# Designing a minibinder for a lipid-transfer protein

The target was a non-specific lipid-transfer protein from Alphaproteobacteria.

Target sequence: MSLTELTETVRGKVANSSISSIIKFDLGETGVIRIDGSQKPPAVDNEDGDADCTIKVSLDDFRDIMDGSQNAQMAFMMGKLKVEGDMGAAMQLAGAL

Starting binder sequence: SKEAIELKLLFMFLDYWQKNPGGALKIIERIAKAQLKKISGDDAKELKKAVDKFKKDTKDEKAFRAVLVLRYENGADLFMKILEKELKKLQ

Predicted starting complex, target first:
């Protein structure tokens, strides 16, 4: 699953969400997926910028989490996910996924 | 979903950890105590070592994750059960 396909999957999952914050997935060299919850529905793009919460994860690990082959809390415990910033924003994202 | 609930609990703990590292240490120690009832030998020694490292620096994410590394079938479930119980006390 490519960055573009993952971005579309994220856009679909957050479209009906109550996310009100700016949340960024930092995929390293691959780029970013940024969710801007100041808009309804939340805007999703690949432009890097400021965020209330940044989730650092590789493209491969993010794909495996999104397709269900890897459990997200286990990935965090294994050090594959790093969460920085506002945990309230992160909790909003957990409800959408 | 169960996964979403567990992620929210994890993020609540991270929020608590940021604000109260000493309180987070007490929760980690309770989790480790429960895990030590189920393990012995080298695994128990490694868990104690990880907890001691976290005590010395409660901002050490490596030490925190070393406590959580699943060396036992039900380690993640036990962590989540104790975490939920402790976070409810704070509400």
């Amino acid at each position: 699953m490519s960055l573009t396909e993952l971005t579309e999957t994220v856009r679909g999952k957050v479209a009906n969400s109550s996310i009100s914050s700016i949340i960024k997935f930092d995929l390293g060299e691959t780029g970013v997926i940024r969710i801007d919850g100041s808009q309804k529905p939340p805007a999703v793009d690949n432009e890097d910028g400021d965020a209330d919460c940044t989730i650092k994860v590789s493209l491969d690990d993010f794909r495996d989490i999104m397709d269900g082959s890897q459990n997200a809390q286990m990935a965090f415990m294994m050090g594959k996910l790093k969460v920085e910033g506002d945990m309230g924003a992160a909790m909003q994202l957990a409800g959408a996924l | 979903s169960k996964e979403a609930i567990e992620l929210k609990l994890l993020f609540m703990f991270l929020d608590y950890w940021q604000k109260n590292p000493g309180g987070a240490l007490k929760i980690i120690e309770r989790i480790a105590k429960a895990q030590l009832k189920k393990i012995s030998g080298d695994d128990a020694k490694e868990l104690k070592k990880a907890v001691d490292k976290f005590k010395k620096d409660t901002k050490d994410e490596k030490a925190f994750r070393a406590v959580l590394v699943l060396r036992y079938e039900n380690g993640a479930d036990l962590f989540m059960k104790i975490l939920e119980k402790e976070l409810k006390k704070l509400q």

All structures and outcomes here were predicted by computer, and none was measured experimentally.

## Binder helix 1

The first round tried L7->I in binder helix 1, where the leucine lay against target A72 and Q73. Following this change, the complex showed impaired predicted binding and could not be modelled with confidence. Isoleucine is as hydrophobic as leucine but branches nearer the backbone, so shape probably mattered here.

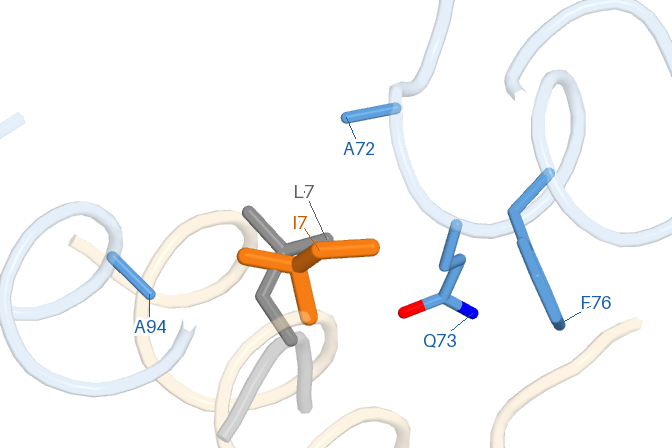
L7->I near target A72, Q73, F76 and A94, with the old side chain gray, the new one orange and target residues blue. Only one of the repeated predictions is pictured each time, with dashes for its possible hydrogen bonds; the description keeps to bonds found in a majority of the models.

Round 2 tried F11->L, replacing a ring that touched target V83, A90, M91 and A94. The variant's predicted grip was no tighter or looser than before, and the starting design remained the template. Leucine gave up A94 but reached F76, while binder L7 traded target A72 for A94 and binder L10 gained target M77. An aromatic ring was apparently not essential.

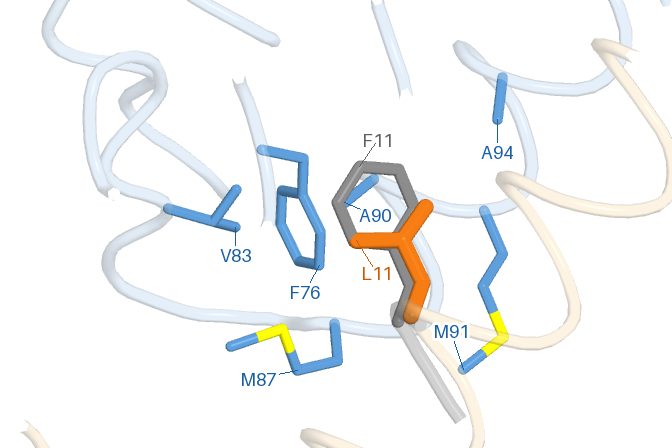
F11->L among target F76, V83, M87, A90, M91 and A94.

Round 3 put F11->Y into the same nonpolar pocket. The complex was predicted to be far less stable, and its arrangement was uncertain. The added hydroxyl may have lacked either room or a hydrogen-bond partner.

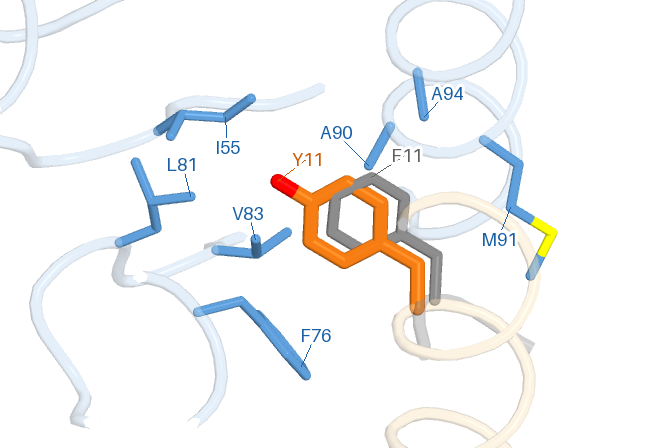
F11->Y with target I55, F76, L81, V83, A90 and M91.

## Around target Q73, F76 and M77

Round 4 made R65->M in binder helix 4. The arginine hydrogen-bonded to the backbone of target F76 and L81 and rested against F76 and G79. The variant performed worse than the template in the prediction, and no reliable placement emerged. Methionine kept much of the length but removed the charged, hydrogen-bonding tip, a plausible cause.

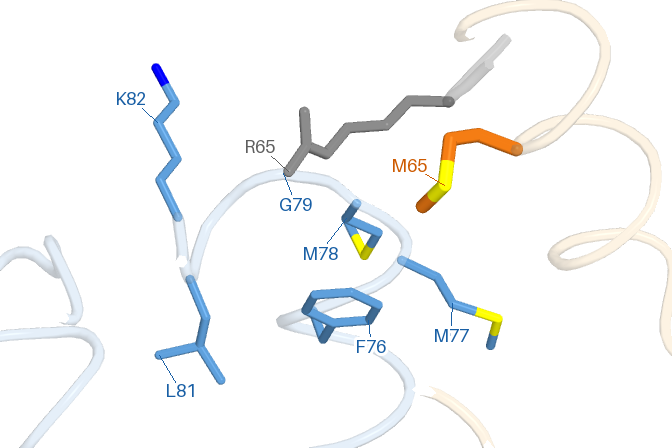
R65->M beside target F76, M77, G79 and L81.

Round 5 tried E6->T, where the helix 1 glutamate touched and hydrogen-bonded to target Q73. Predicted binding was essentially unchanged, and the change was not kept. Threonine still touched Q73 without the hydrogen bond, while binder L14 gained target V83 and binder D15 gained target M91. That bond seemed dispensable.

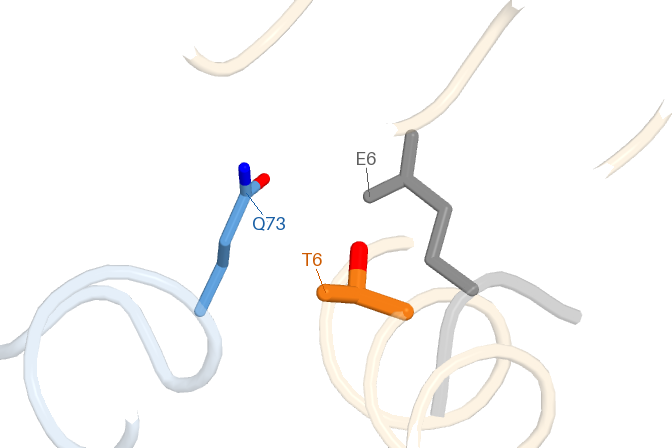
E6->T next to target Q73.

In round 6, L7->Q replaced the leucine beside target A72 and Q73. The predicted grip was much looser than before, with no dependable model of the complex. Burying a polar amide is costly, which could explain why glutamine fared even worse than isoleucine.

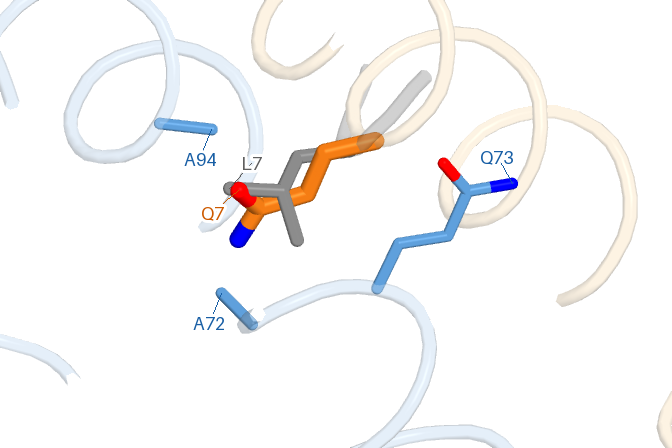
L7->Q near target A72, Q73 and A94.

Round 7 tried L68->M, at a helix 4 residue touching target M77. The complex was predicted to be about equally stable, so the template stayed. Methionine held the M77 contact, although binder K8 lost target A94. Either nonpolar side chain appeared to serve.

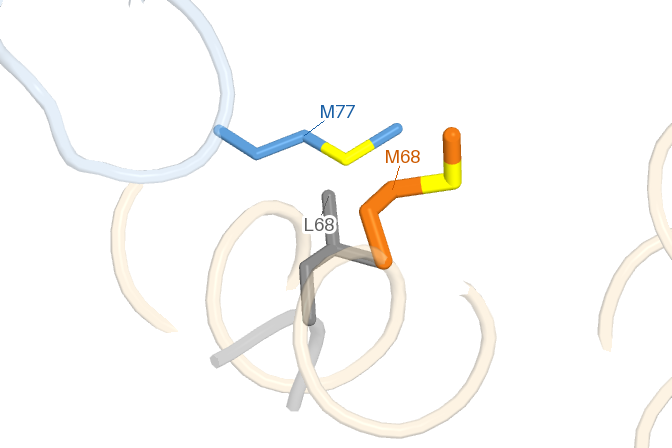
L68->M against target M77.

Round 8 combined L14->F/R65->K/E73->K. Binder L14 touched target F76 and M87, binder R65 made the backbone hydrogen bonds described above, and binder E73, in helix 4, had no consistent target contact. The variant was predicted to perform better than the template and replaced it.

F14 kept the leucine's partners, perhaps covering them more fully with its ring. K65 lay against target F76 and M77 without arginine's hydrogen bonds, and binder K73 made no lasting contact. Binder L7 gained target A94, binder L10 gained target M77, and binder K8 moved from target A94 to M91. No single change could be credited, but the hydrogen bonds from position 65 were evidently not required in this combination.

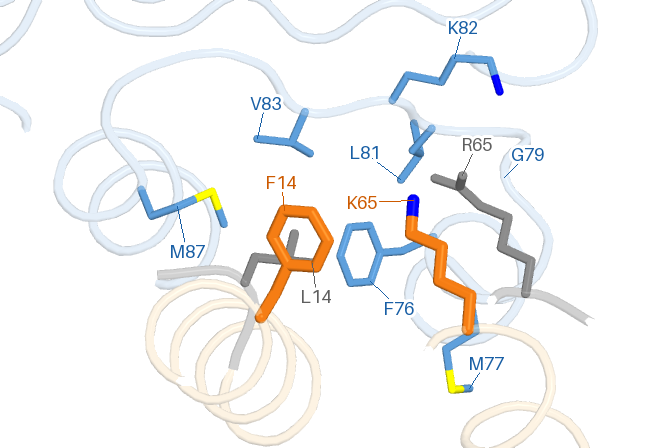
L14->F and R65->K with target F76, M77, L81, V83 and M87.

Round 9 tried E3->D near the start of helix 1, where the glutamate touched target Q73 and formed a backbone hydrogen bond with it. The complex showed about the same predicted binding, and E3 was retained. Aspartate also touched and hydrogen-bonded to Q73, suggesting that the shorter acid could do a similar job.

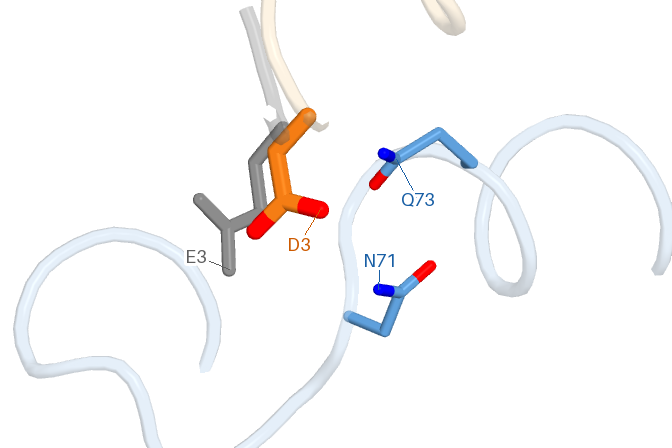
E3->D near target N71 and Q73.

## Along helix 1 and across to position 65

Round 10 made A4->I, at a helix 1 alanine that only grazed target A94. The variant's predicted grip was far looser, and its position on the target was unresolved. A bulky, branched side chain probably crowded a gap that alanine fitted.

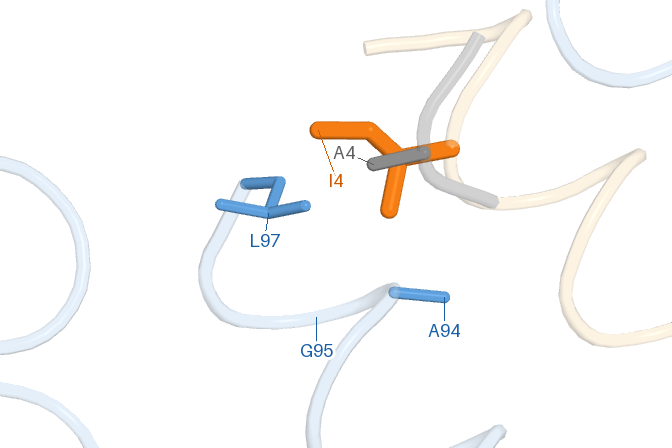
A4->I facing target A94, G95 and L97.

Round 11 combined M12->V/D15->L/K65->L. In helix 1, M12 touched target M91 and D15 touched target M87, while binder K65 touched target F76 and M77. The complex was predicted to be much less stable and yielded no trustworthy structure. Two charges and a long methionine disappeared together, so this round could not apportion the blame.

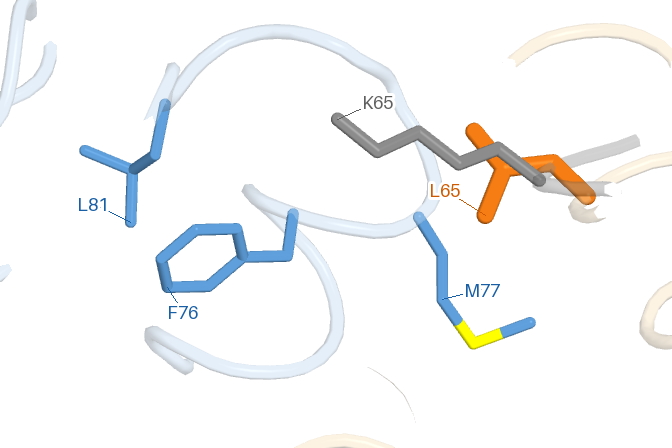
K65->L beside target F76, M77 and L81.

Round 12 tried F11->I. In this template, the ring touched target F76, V83, M87, A90, M91 and A94. The variant was predicted to perform worse than the template. Isoleucine lost V83 and A94, although binder L7 picked up target F76. Since leucine had been tolerated earlier, branching close to the backbone seemed a likelier problem than loss of the ring.

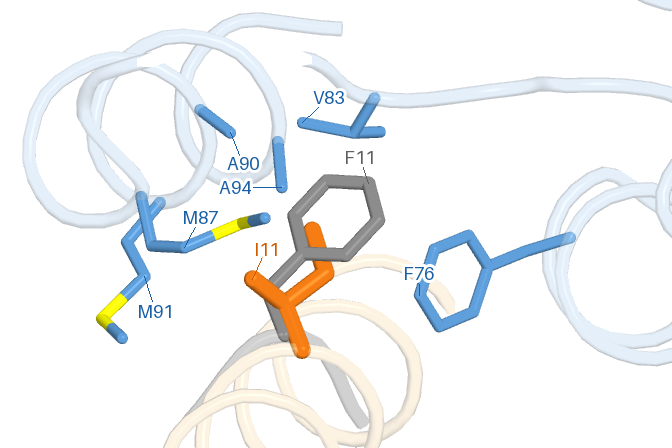
F11->I among target F76, V83, M87, A90, M91 and A94.

Round 13 combined E6->L/F11->I/F14->Y. Binder E6 hydrogen-bonded to target Q73, F11 occupied its pocket, and F14 touched target F76 and M87. Predicted binding was impaired. L6 touched Q73 without a hydrogen bond, Y14 kept the phenylalanine's partners, and I11 again lost V83 and A94 as binder L7 gained F76. F11->I alone might have accounted for the decline, leaving the other changes unjudged.

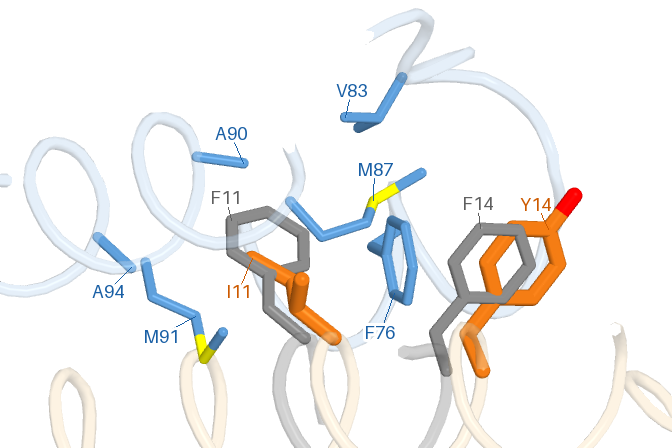
F11->I and F14->Y with target F76, V83, M87, A90 and M91.

Round 14 tried K65->S, shortening the side chain that lay along target F76 and M77. The predicted grip was much looser, and the binder could not be placed reliably. Serine lacks both lysine's reach and its charge. Together with the methionine result, this suggested that the site preferred a long, positively charged residue.

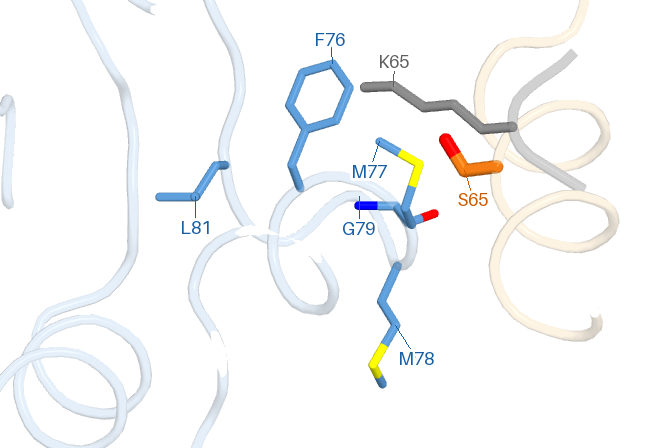
K65->S near target F76, M77, G79 and L81.

Round 15 tested D15->L alone, at the aspartate touching target M87. The complex was predicted to be far less stable, with no well-defined arrangement. Leucine might seem a natural partner for methionine, and the contacts did not explain the loss. This change could by itself have accounted for round 11.

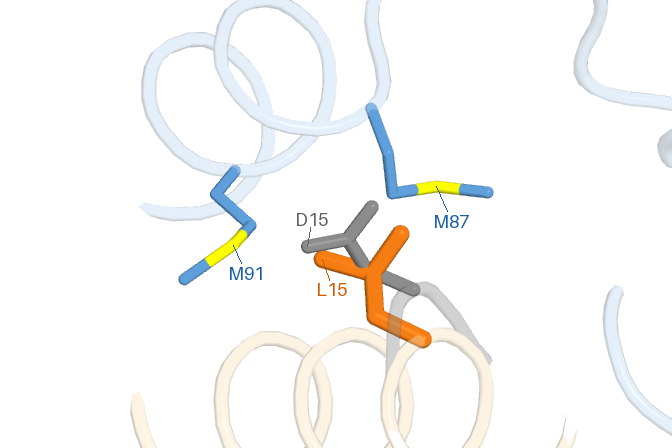
D15->L beside target M87 and M91.

## The outer positions and the F11 pocket

Round 16 made D52->K in binder helix 3, which had no persistent target contact at this position. The variant performed better than the template in the prediction and became the new template. Lysine made no persistent contact either. The charge reversal may have acted on the binder's own fold or overall electrostatics.

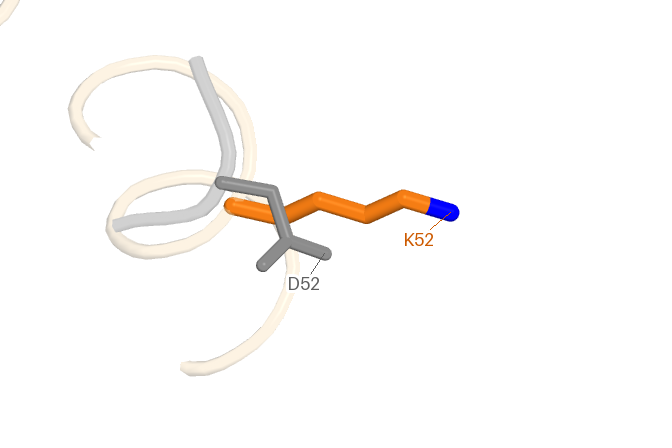
D52->K, with no target residue close enough to draw.

Round 17 repeated F11->I on the new template, where the ring had the same partners as in round 12. The complex again showed impaired predicted binding. Isoleucine kept target F76, A90 and M91 but lost V83, M87 and A94. Binder L7 gained target F76 and binder R71 hydrogen-bonded to target Q73, while binder D15 lost target M91 and binder Y72 lost its packing against target Q73. The repeat supported the inference that isoleucine fitted this pocket poorly.

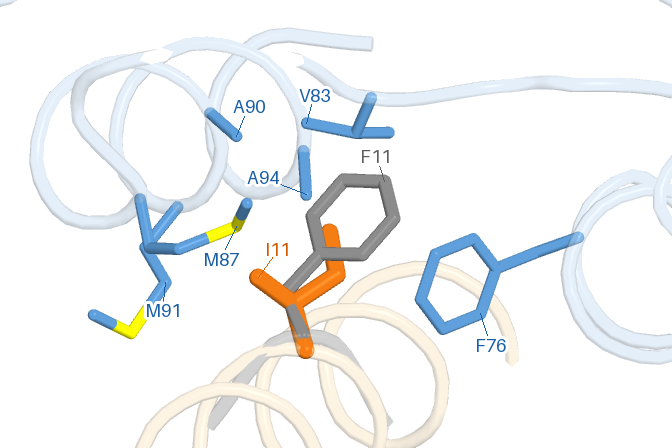
F11->I in the D52->K template, among target F76, V83, M87, A90, M91 and A94.

Round 18 tried R71->M, at a helix 4 arginine with no regular target contact in the template. The predicted grip was much tighter than before, and the change was kept. Methionine also stayed off the target. Binder E3 lost its backbone hydrogen bond with target Q73, and binder D15 lost target M91. These contacts did not explain the gain, though better packing within the binder was one possibility.

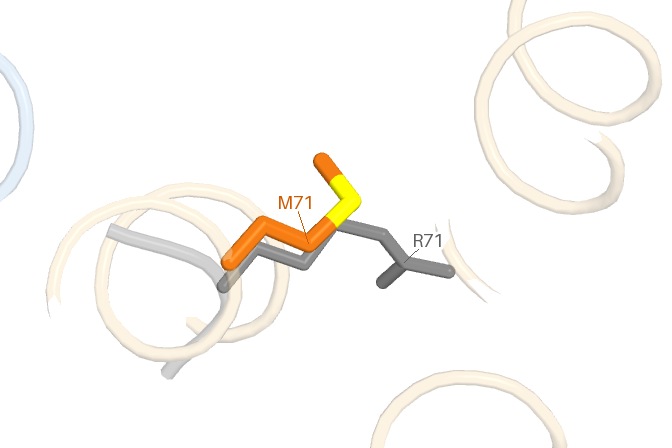
R71->M, with no target residue close enough to draw.

## The whole interface

The best design carried L14->F/D52->K/R65->K/R71->M/E73->K. It was predicted to bind far better than the starting design, with a confidently modelled interface.

Final binder sequence: SKEAIELKLLFMFFDYWQKNPGGALKIIERIAKAQLKKISGDDAKELKKAVKKFKKDTKDEKAFKAVLVLMYKNGADLFMKILEKELKKLQ

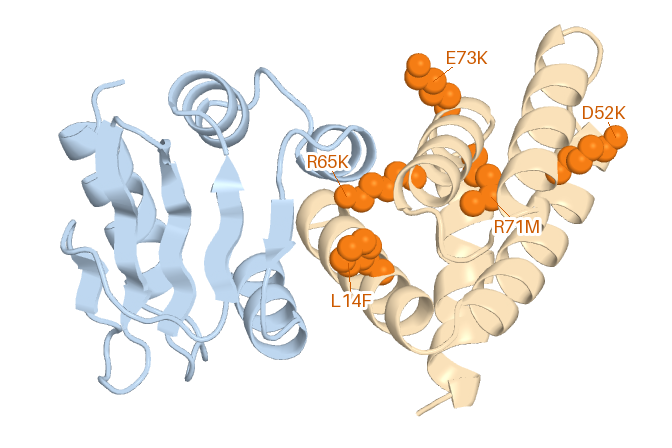
The final complex, with the target pale blue, the binder pale orange and side chains that differ from the start as orange spheres.

The predictions favored a hydrophobic stripe along binder helix 1, formed by L7, L10, F11 and F14, against target A72, Q73, F76, M77, V83, M87, A90, M91 and A94. They preferred leucine at 7 and phenylalanine or leucine at 11, while phenylalanine at 14 belonged to a successful combination. Binder K8 and M12 bordered target M91.

On helix 4, they favored a long, positive side chain at 65 beside target F76 and M77, and leucine or methionine at 68. Binder V69, Y72 and K73 covered target M74, with Y72 also hydrogen-bonding to target Q73. Binder positions 3 and 6 tolerated shorter polar residues, and lysine at 52 and methionine at 71 helped without steady target contact.

The changes to avoid, according to the predictions, were added bulk at 4, isoleucine or glutamine at 7, isoleucine or tyrosine at 11, leucine in place of D15, and short or uncharged side chains at 65.